Nanobody design against a bacterial ATP synthase delta/epsilon subunit

The surface covered by this nanobody was a patch of beta strands and two loops, where exposed hydrophobic side chains lay among polar ones. It belonged to a bacterial protein containing the N-terminal domain of the ATP synthase F1 delta/epsilon subunit. All structures here were modelled, and every verdict on binding was a prediction drawn from them, not a measurement.

Target sequence: MELVISSPLQRNVHDVAWVELNSDVGNLIIQPSHAPMVIALKRDSQVIYGLMSGKQDTITVVSGIAHVTRESVLLLVV

Starting nanobody (VHH): QVQLVESGGGLVQAGGSLRLSCAASGFTFSIIPMRWYRQAPGKEREWVAAISVANGKTYYADSVKGRFTISRDNAKNTVYLQMNSLKPEDTAVYYCNVDALLSPSRREEYWGQGTQVTVSA

Residues are numbered sequentially along each chain, not by an antibody scheme. Every change was made in the binder, on the best design so far, and was judged against that design.

Round 1. Ala50Phe replaced a small CDR2 residue that rested against the target's Met52. The result was a much poorer predicted binder, and the change was dropped. The model could not place the variant on the target with confidence. A phenyl ring probably needed more room than there was beside the methionine.

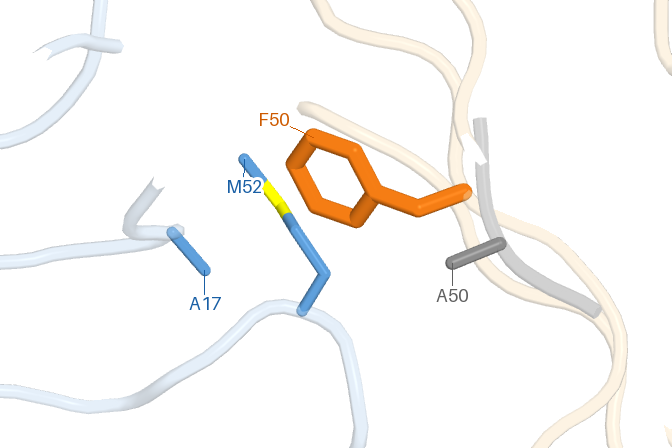
Ala50Phe near target Ala17 and Met52, with the old side chain in gray, the new one in orange and target residues in blue. Dashes in these pictures mark polar contacts in a single prediction; the discussion ignores those that don't recur across predictions.

Round 2. Tyr59Asn changed a CDR2 tyrosine that lay against the target's Asp15 and Met52. This variant was also a far poorer predicted binder. No reliable docked arrangement emerged. The short, polar asparagine presumably could not replace the broad surface that the ring offered to the methionine.

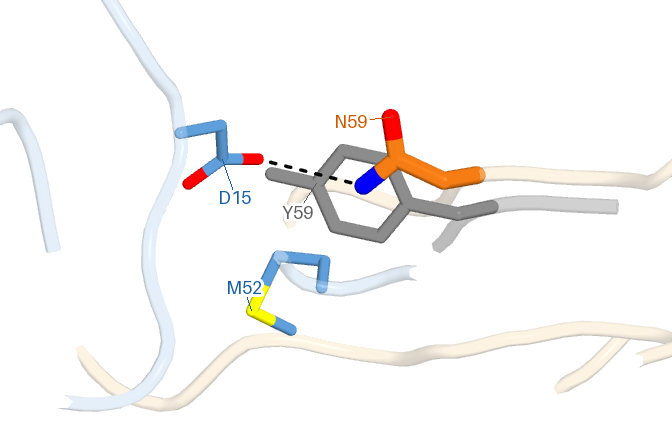
Tyr59Asn beside target Asp15 and Met52.

Round 3. Leu101Met altered a CDR3 residue in contact with the target's Ile29 and Gln31. It gave a poorer predicted binder, so leucine stayed. Methionine reached the same residues, and the contacts alone did not explain the loss. Leucine's particular shape may have fitted better than a flexible, unbranched chain.

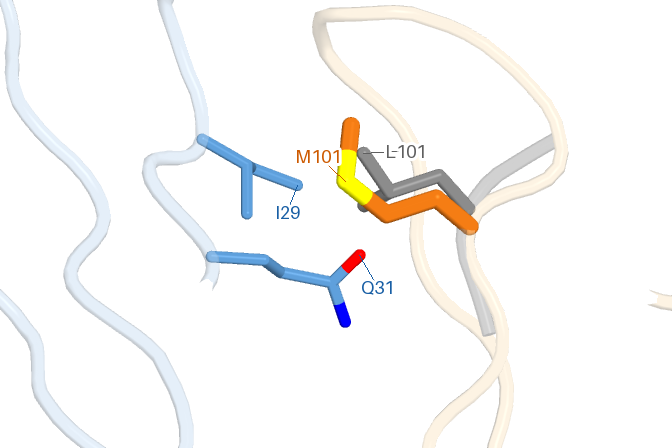
Leu101Met with target Ile29 and Gln31.

Round 4. Ala50Pro returned to the alanine next to the target's Met52. The design came out a much poorer predicted binder, with no trustworthy position on the target. Proline restricts the backbone and lacks an amide hydrogen, so it may have disturbed the binder's strand. Together with round 1, this suggested that the site needed a small residue with an ordinary backbone.

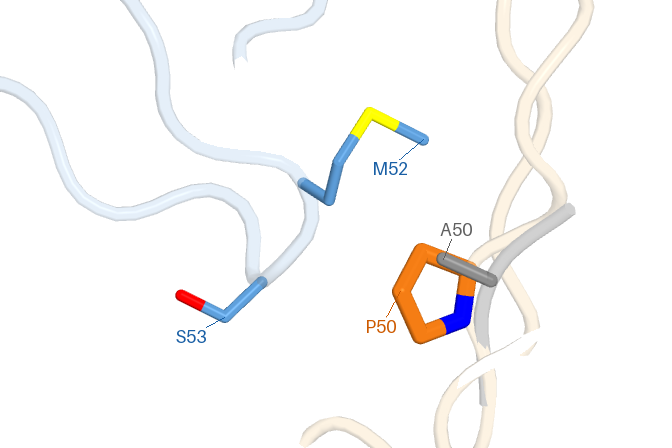
Ala50Pro laid onto the earlier design's pose, near target Met52 and Ser53.

Round 5. The changes were Ile32Leu + Tyr59Asn + Ser105Thr + Arg107Gln. On the target, Ile32 had grazed Gln31, and Tyr59 had covered Asp15 and Met52. Ser105 had lain against Asn27 and hydrogen-bonded to it through the binder's backbone, while Arg107 had rested on Trp18 and Ile29 and hydrogen-bonded to Gln56. The combination was a poorer predicted binder and was not kept. Leu32 sat more firmly on Gln31, but Asn59 hardly reached the tyrosine's partners, and Thr105 stayed against Asn27 without the hydrogen bond. Gln107 kept the nonpolar contacts and bonded to Gln31 instead of Gln56. Given round 2, losing the tyrosine was a likely contributor, although the contacts did not show why the penalty was milder here.

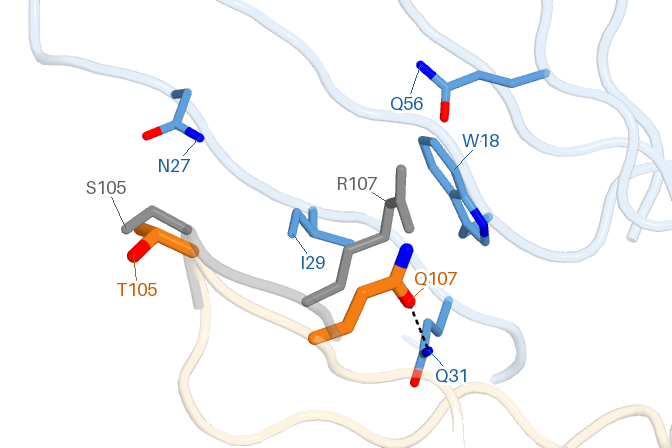
Arg107Gln and Ser105Thr among target Trp18, Asn27, Ile29, Gln31 and Gln56.

Round 6. Pro104Leu changed a CDR3 residue whose backbone hydrogen-bonded to the backbone of the target's Ile29. A poorer predicted binder resulted, and proline was retained. The hydrogen bond survived, leaving no obvious cause among the contacts. The larger hydrophobic side chain apparently found nothing useful to do there.

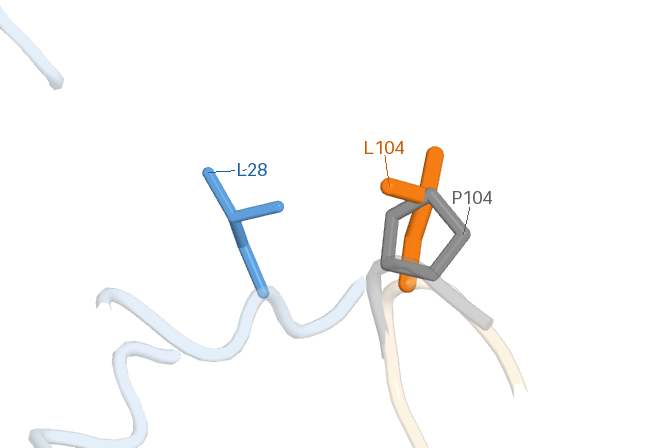
Pro104Leu near target Leu28.

Round 7. Tyr59Thr again replaced the ring lying over the target's Asp15 and Met52. The variant was a far poorer predicted binder and could not be docked convincingly. Threonine has a hydroxyl, as tyrosine does, but is much shorter. As with asparagine, the likely problem was the loss of aromatic surface and reach.

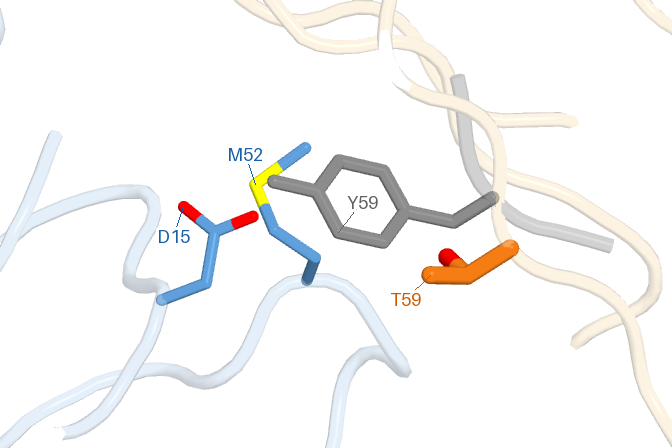
Tyr59Thr beside target Asp15 and Met52.

Round 8. This round combined Arg35Leu + Ile51Met + Leu101Ile + Ser105Asp. Arg35, in CDR1, had hydrogen-bonded to the target's backbone at Leu51 and Met52 and lain against its Met52 and Gly54. Ile51 had only brushed Met52, Leu101 had met Ile29 and Gln31, and Ser105 had held Asn27. Together the changes made a much poorer predicted binder, and none was carried forward. The modelled placement was too uncertain to read contacts from. Leucine cannot make arginine's side-chain hydrogen bonds, which made position 35 a plausible cause, but it was never tested alone.

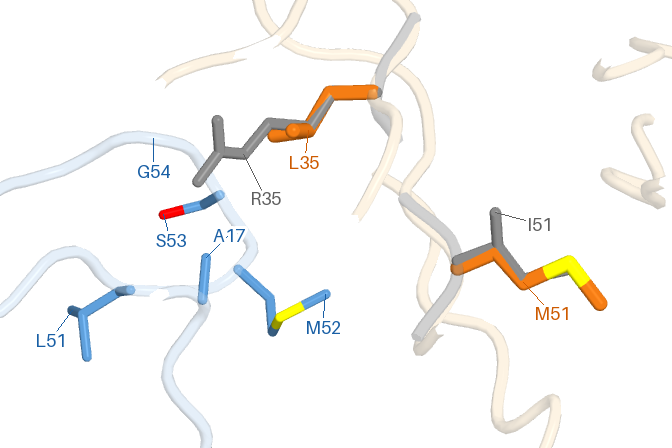
Arg35Leu and Ile51Met laid onto the earlier design's pose, with target Ala17, Leu51, Met52, Ser53 and Gly54.

Round 9. Next came Ile31Leu + Pro33Ala + Asp99Asn + Leu101Phe. In CDR1, Ile31 had touched the target's Ser33, and Pro33 had nestled against its Ala17, Pro32 and Met52. In CDR3, Asp99 had lain against Trp18 and hydrogen-bonded to it, with a backbone bond to Gln31, and Leu101 had contacted Ile29 and Gln31. This set was a poorer predicted binder and was discarded. Leu31 made no lasting contact, Ala33 only skimmed Ala17 and Met52, and Asn99 kept just the bond to Trp18. Phe101 retained leucine's partners. Elsewhere, the binder's Ile32 and Ala54 gained contacts and Arg107 formed a salt bridge with target Glu20, but Arg35 stopped resting on Met52 and Lys57 lost its salt bridge with Asp15. The losses seemingly outweighed the gains, though no single change could be blamed.

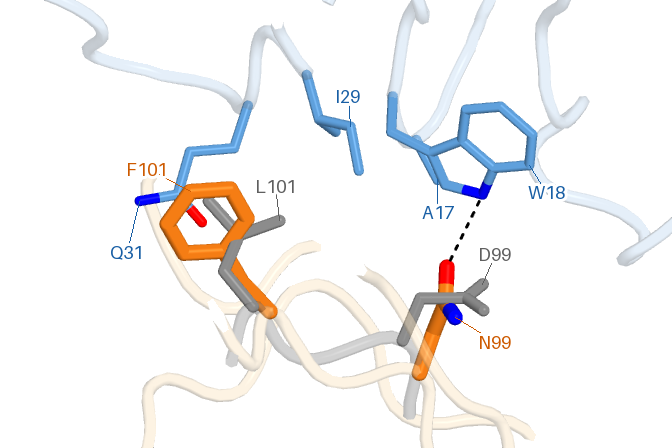
Leu101Phe and Asp99Asn with target Ala17, Trp18, Ile29 and Gln31.

Round 10. Pro33Asp changed only the proline set against the target's Ala17, Pro32 and Met52. It yielded a poorer predicted binder and was set aside. Aspartate made only faint contact with Ala17 and Met52. The binder's Ile32 and Ala54 picked up contacts, but Ile31 left the target's Ser33, and Arg35 lost both its bond to Leu51 and its side-chain contact with Met52. A charged group was probably ill suited to these nonpolar surroundings.

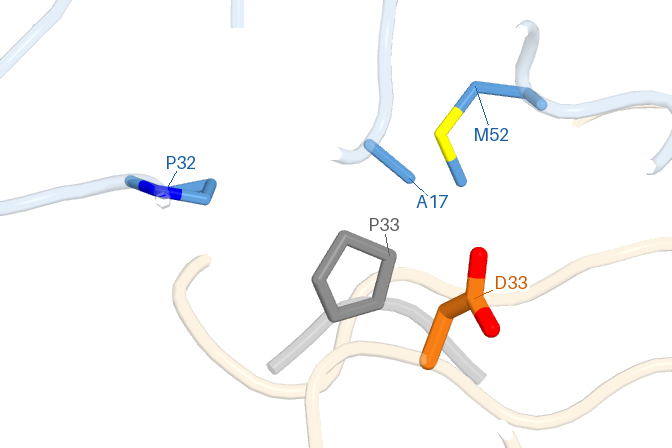
Pro33Asp near target Ala17, Pro32 and Met52.

Round 11. Ser52Val replaced a CDR2 serine that scarcely reached the target's Met52. The variant was a better predicted binder and became the best design so far. Valine fitted against the target's Pro32 and Met52, probably supplying nonpolar surface that serine lacked. CDR1 contacts also shifted. The binder's Ser30 hydrogen-bonded to Gln31 and its Ile32 met Trp18 and Gln31, while Ile31 left Ser33 and Pro33 eased away from Ala17 and Pro32.

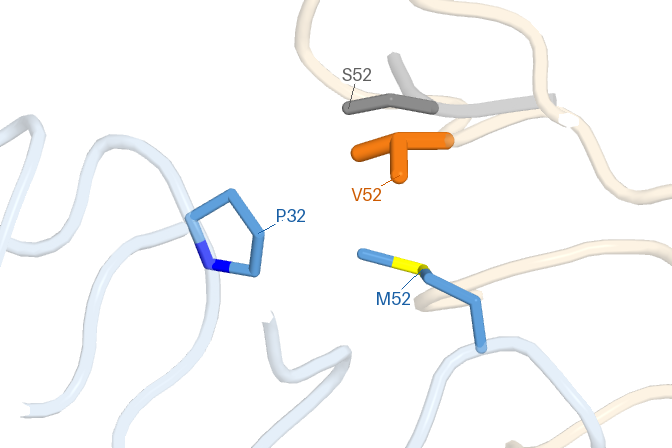
Ser52Val against target Pro32 and Met52, with the old binder laid onto the new pose.

Round 12. Pro104Ser revisited the residue paired, backbone to backbone, with the target's Ile29. The design was about as good a predicted binder as before, and the change was not adopted. The hydrogen bond persisted. The position appeared to work through its main chain, tolerating a small serine where the bulkier leucine had been a liability in an earlier design.

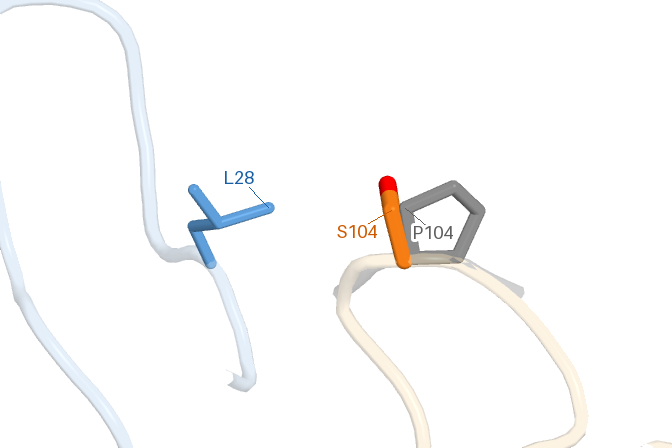
Pro104Ser near target Leu28.

Round 13. Arg107Pro changed a CDR3 arginine that, in the best design so far, leaned on the target's Trp18. This produced a much poorer predicted binder, so arginine remained. Proline touched Trp18 and Ile29, the binder's Arg106 reached Trp18 and formed a salt bridge with Glu20, and Pro33 regained Ala17. However, Pro104 lost its backbone bond to Ile29, and Ser105 came away from Asn27. Proline had probably reshaped the loop and pulled it off that strand, a cost the new contacts did not repay.

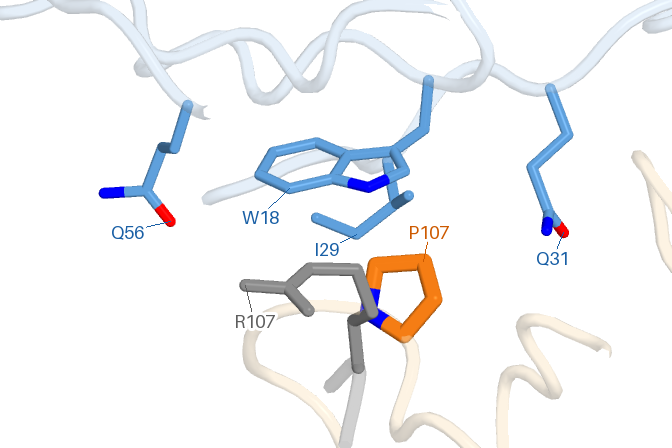
Arg107Pro with target Trp18, Ile29, Gln31 and Gln56.

Round 14. The changes were Ala54Ser + Asp99Leu + Ser105Asn + Glu109Asp. Ala54 had been in marginal contact with the target's Pro32 and Ser33, as Asp99 now was with Trp18. Ser105 had lain against Asn27 with a backbone hydrogen bond, and Glu109 had no consistent partner. The outcome was a better predicted binder, and all four changes were carried forward. Ser54 hydrogen-bonded to the backbone of Pro32 and to Ser33, and Leu99 settled against Trp18. Asn105 stayed on Asn27 without the hydrogen bond, and Asp109 still had no steady contact. Arg107 gained Ile29 and a salt bridge with Glu20, whereas Ile32 left Trp18 and Arg35 lost its bond to Leu51. A hydroxyl at the target's loop and a hydrophobic partner for its tryptophan were plausible sources of the gain, but neither was isolated.

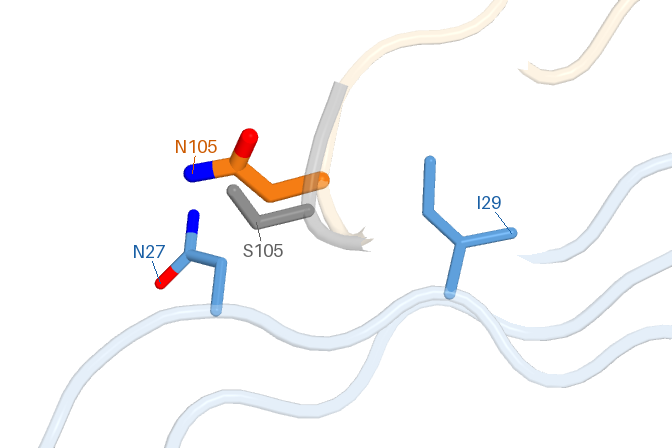
Ser105Asn beside target Asn27 and Ile29.

Round 15. Pro33Val changed the CDR1 proline, which by then only grazed the target's Ala17. It made a better predicted binder and was kept. Valine touched Ala17 just as lightly, so the contacts did not account for the gain. It may have suited the loop's shape while staying nonpolar, with more bulk than the alanine and none of the charge of the aspartate tried earlier.

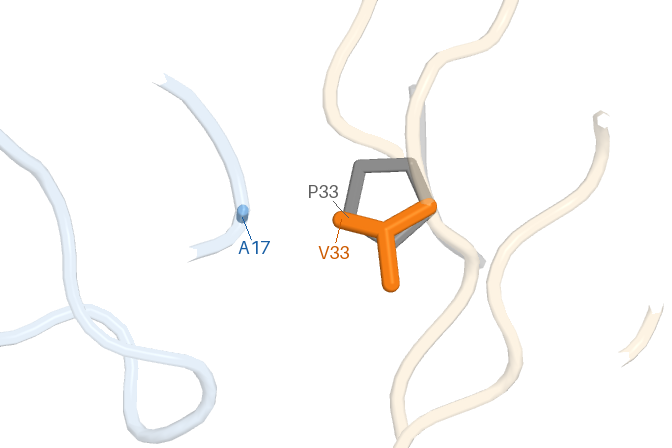
Pro33Val near target Ala17.

Round 16. This round made Val52Ser + Ser54Gly + Leu99Asp + Asn105Ser. Val52 had sat against the target's Pro32 and Met52, Ser54 had hydrogen-bonded to Pro32 and Ser33, Leu99 had covered Trp18, and Asn105 had touched Asn27. The variant was a poorer predicted binder and was rejected. Ser52 and Asp99 were left with only glancing contacts, to Pro32 and Trp18 respectively, and Gly54 offered just a backbone bond to Ser33. Ser105 recovered its bond to Asn27, and Val33 and Arg35 gained contacts, but Arg107 lost Glu20, Ile29 and Gln56. The result was consistent with nonpolar side chains being preferred at 52 and 99, although the changes could not be separated.

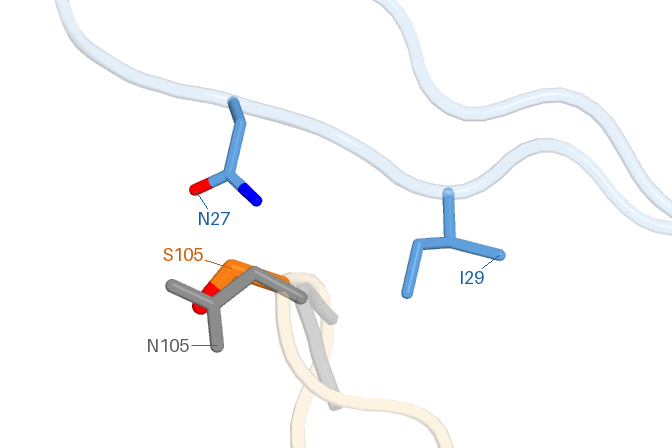
Asn105Ser beside target Asn27 and Ile29.

The best design overall came from round 15 and carried Pro33Val + Ser52Val + Ala54Ser + Asp99Leu + Ser105Asn + Glu109Asp. It was a far better predicted binder than the starting nanobody, and its interface was modelled with confidence.

Final sequence: QVQLVESGGGLVQAGGSLRLSCAASGFTFSIIVMRWYRQAPGKEREWVAAIVVSNGKTYYADSVKGRFTISRDNAKNTVYLQMNSLKPEDTAVYYCNVLALLSPNRREDYWGQGTQVTVSA

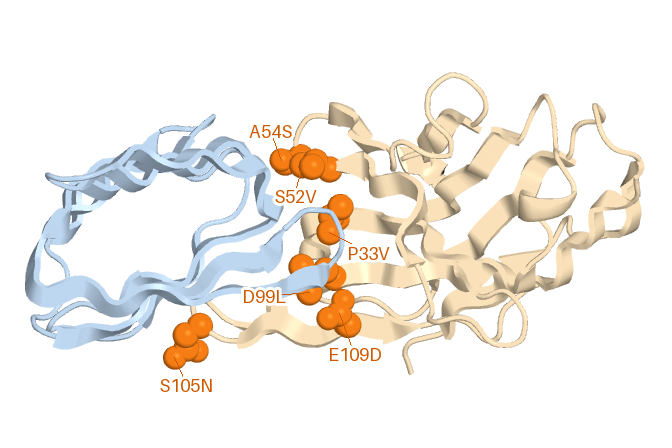
The final complex, with the target in pale blue, the binder in pale orange and side chains that differ from the start as orange spheres.

The predictions favored a binder that enclosed the target's Met52 with nonpolar and aromatic surface: valine at 52, tyrosine at 59 and framework Trp47, with a small alanine at 50. The binder's Arg35 and Tyr37 added hydrogen bonds to the target's backbone at Met52 and Ser53. Near the target's Pro32 and Ser33, the preferred design had a hydroxyl at 54, and valine was favored at binder position 33.

In CDR3, the models favored leucine at 101 against Ile29 and a compact residue at 104 that kept the backbone pairing with that same residue. The best design also placed Leu99 on Trp18, Asn105 on Asn27, and a long, positively charged Arg107 across Trp18 and Ile29, reaching Glu20 and Gln56. Support for Ser54, Leu99 and Asn105 came only from combined changes. The predictions argued against phenylalanine or proline at 50, short polar residues at 59, aspartate at 33, methionine at 101, leucine at 104 and proline at 107.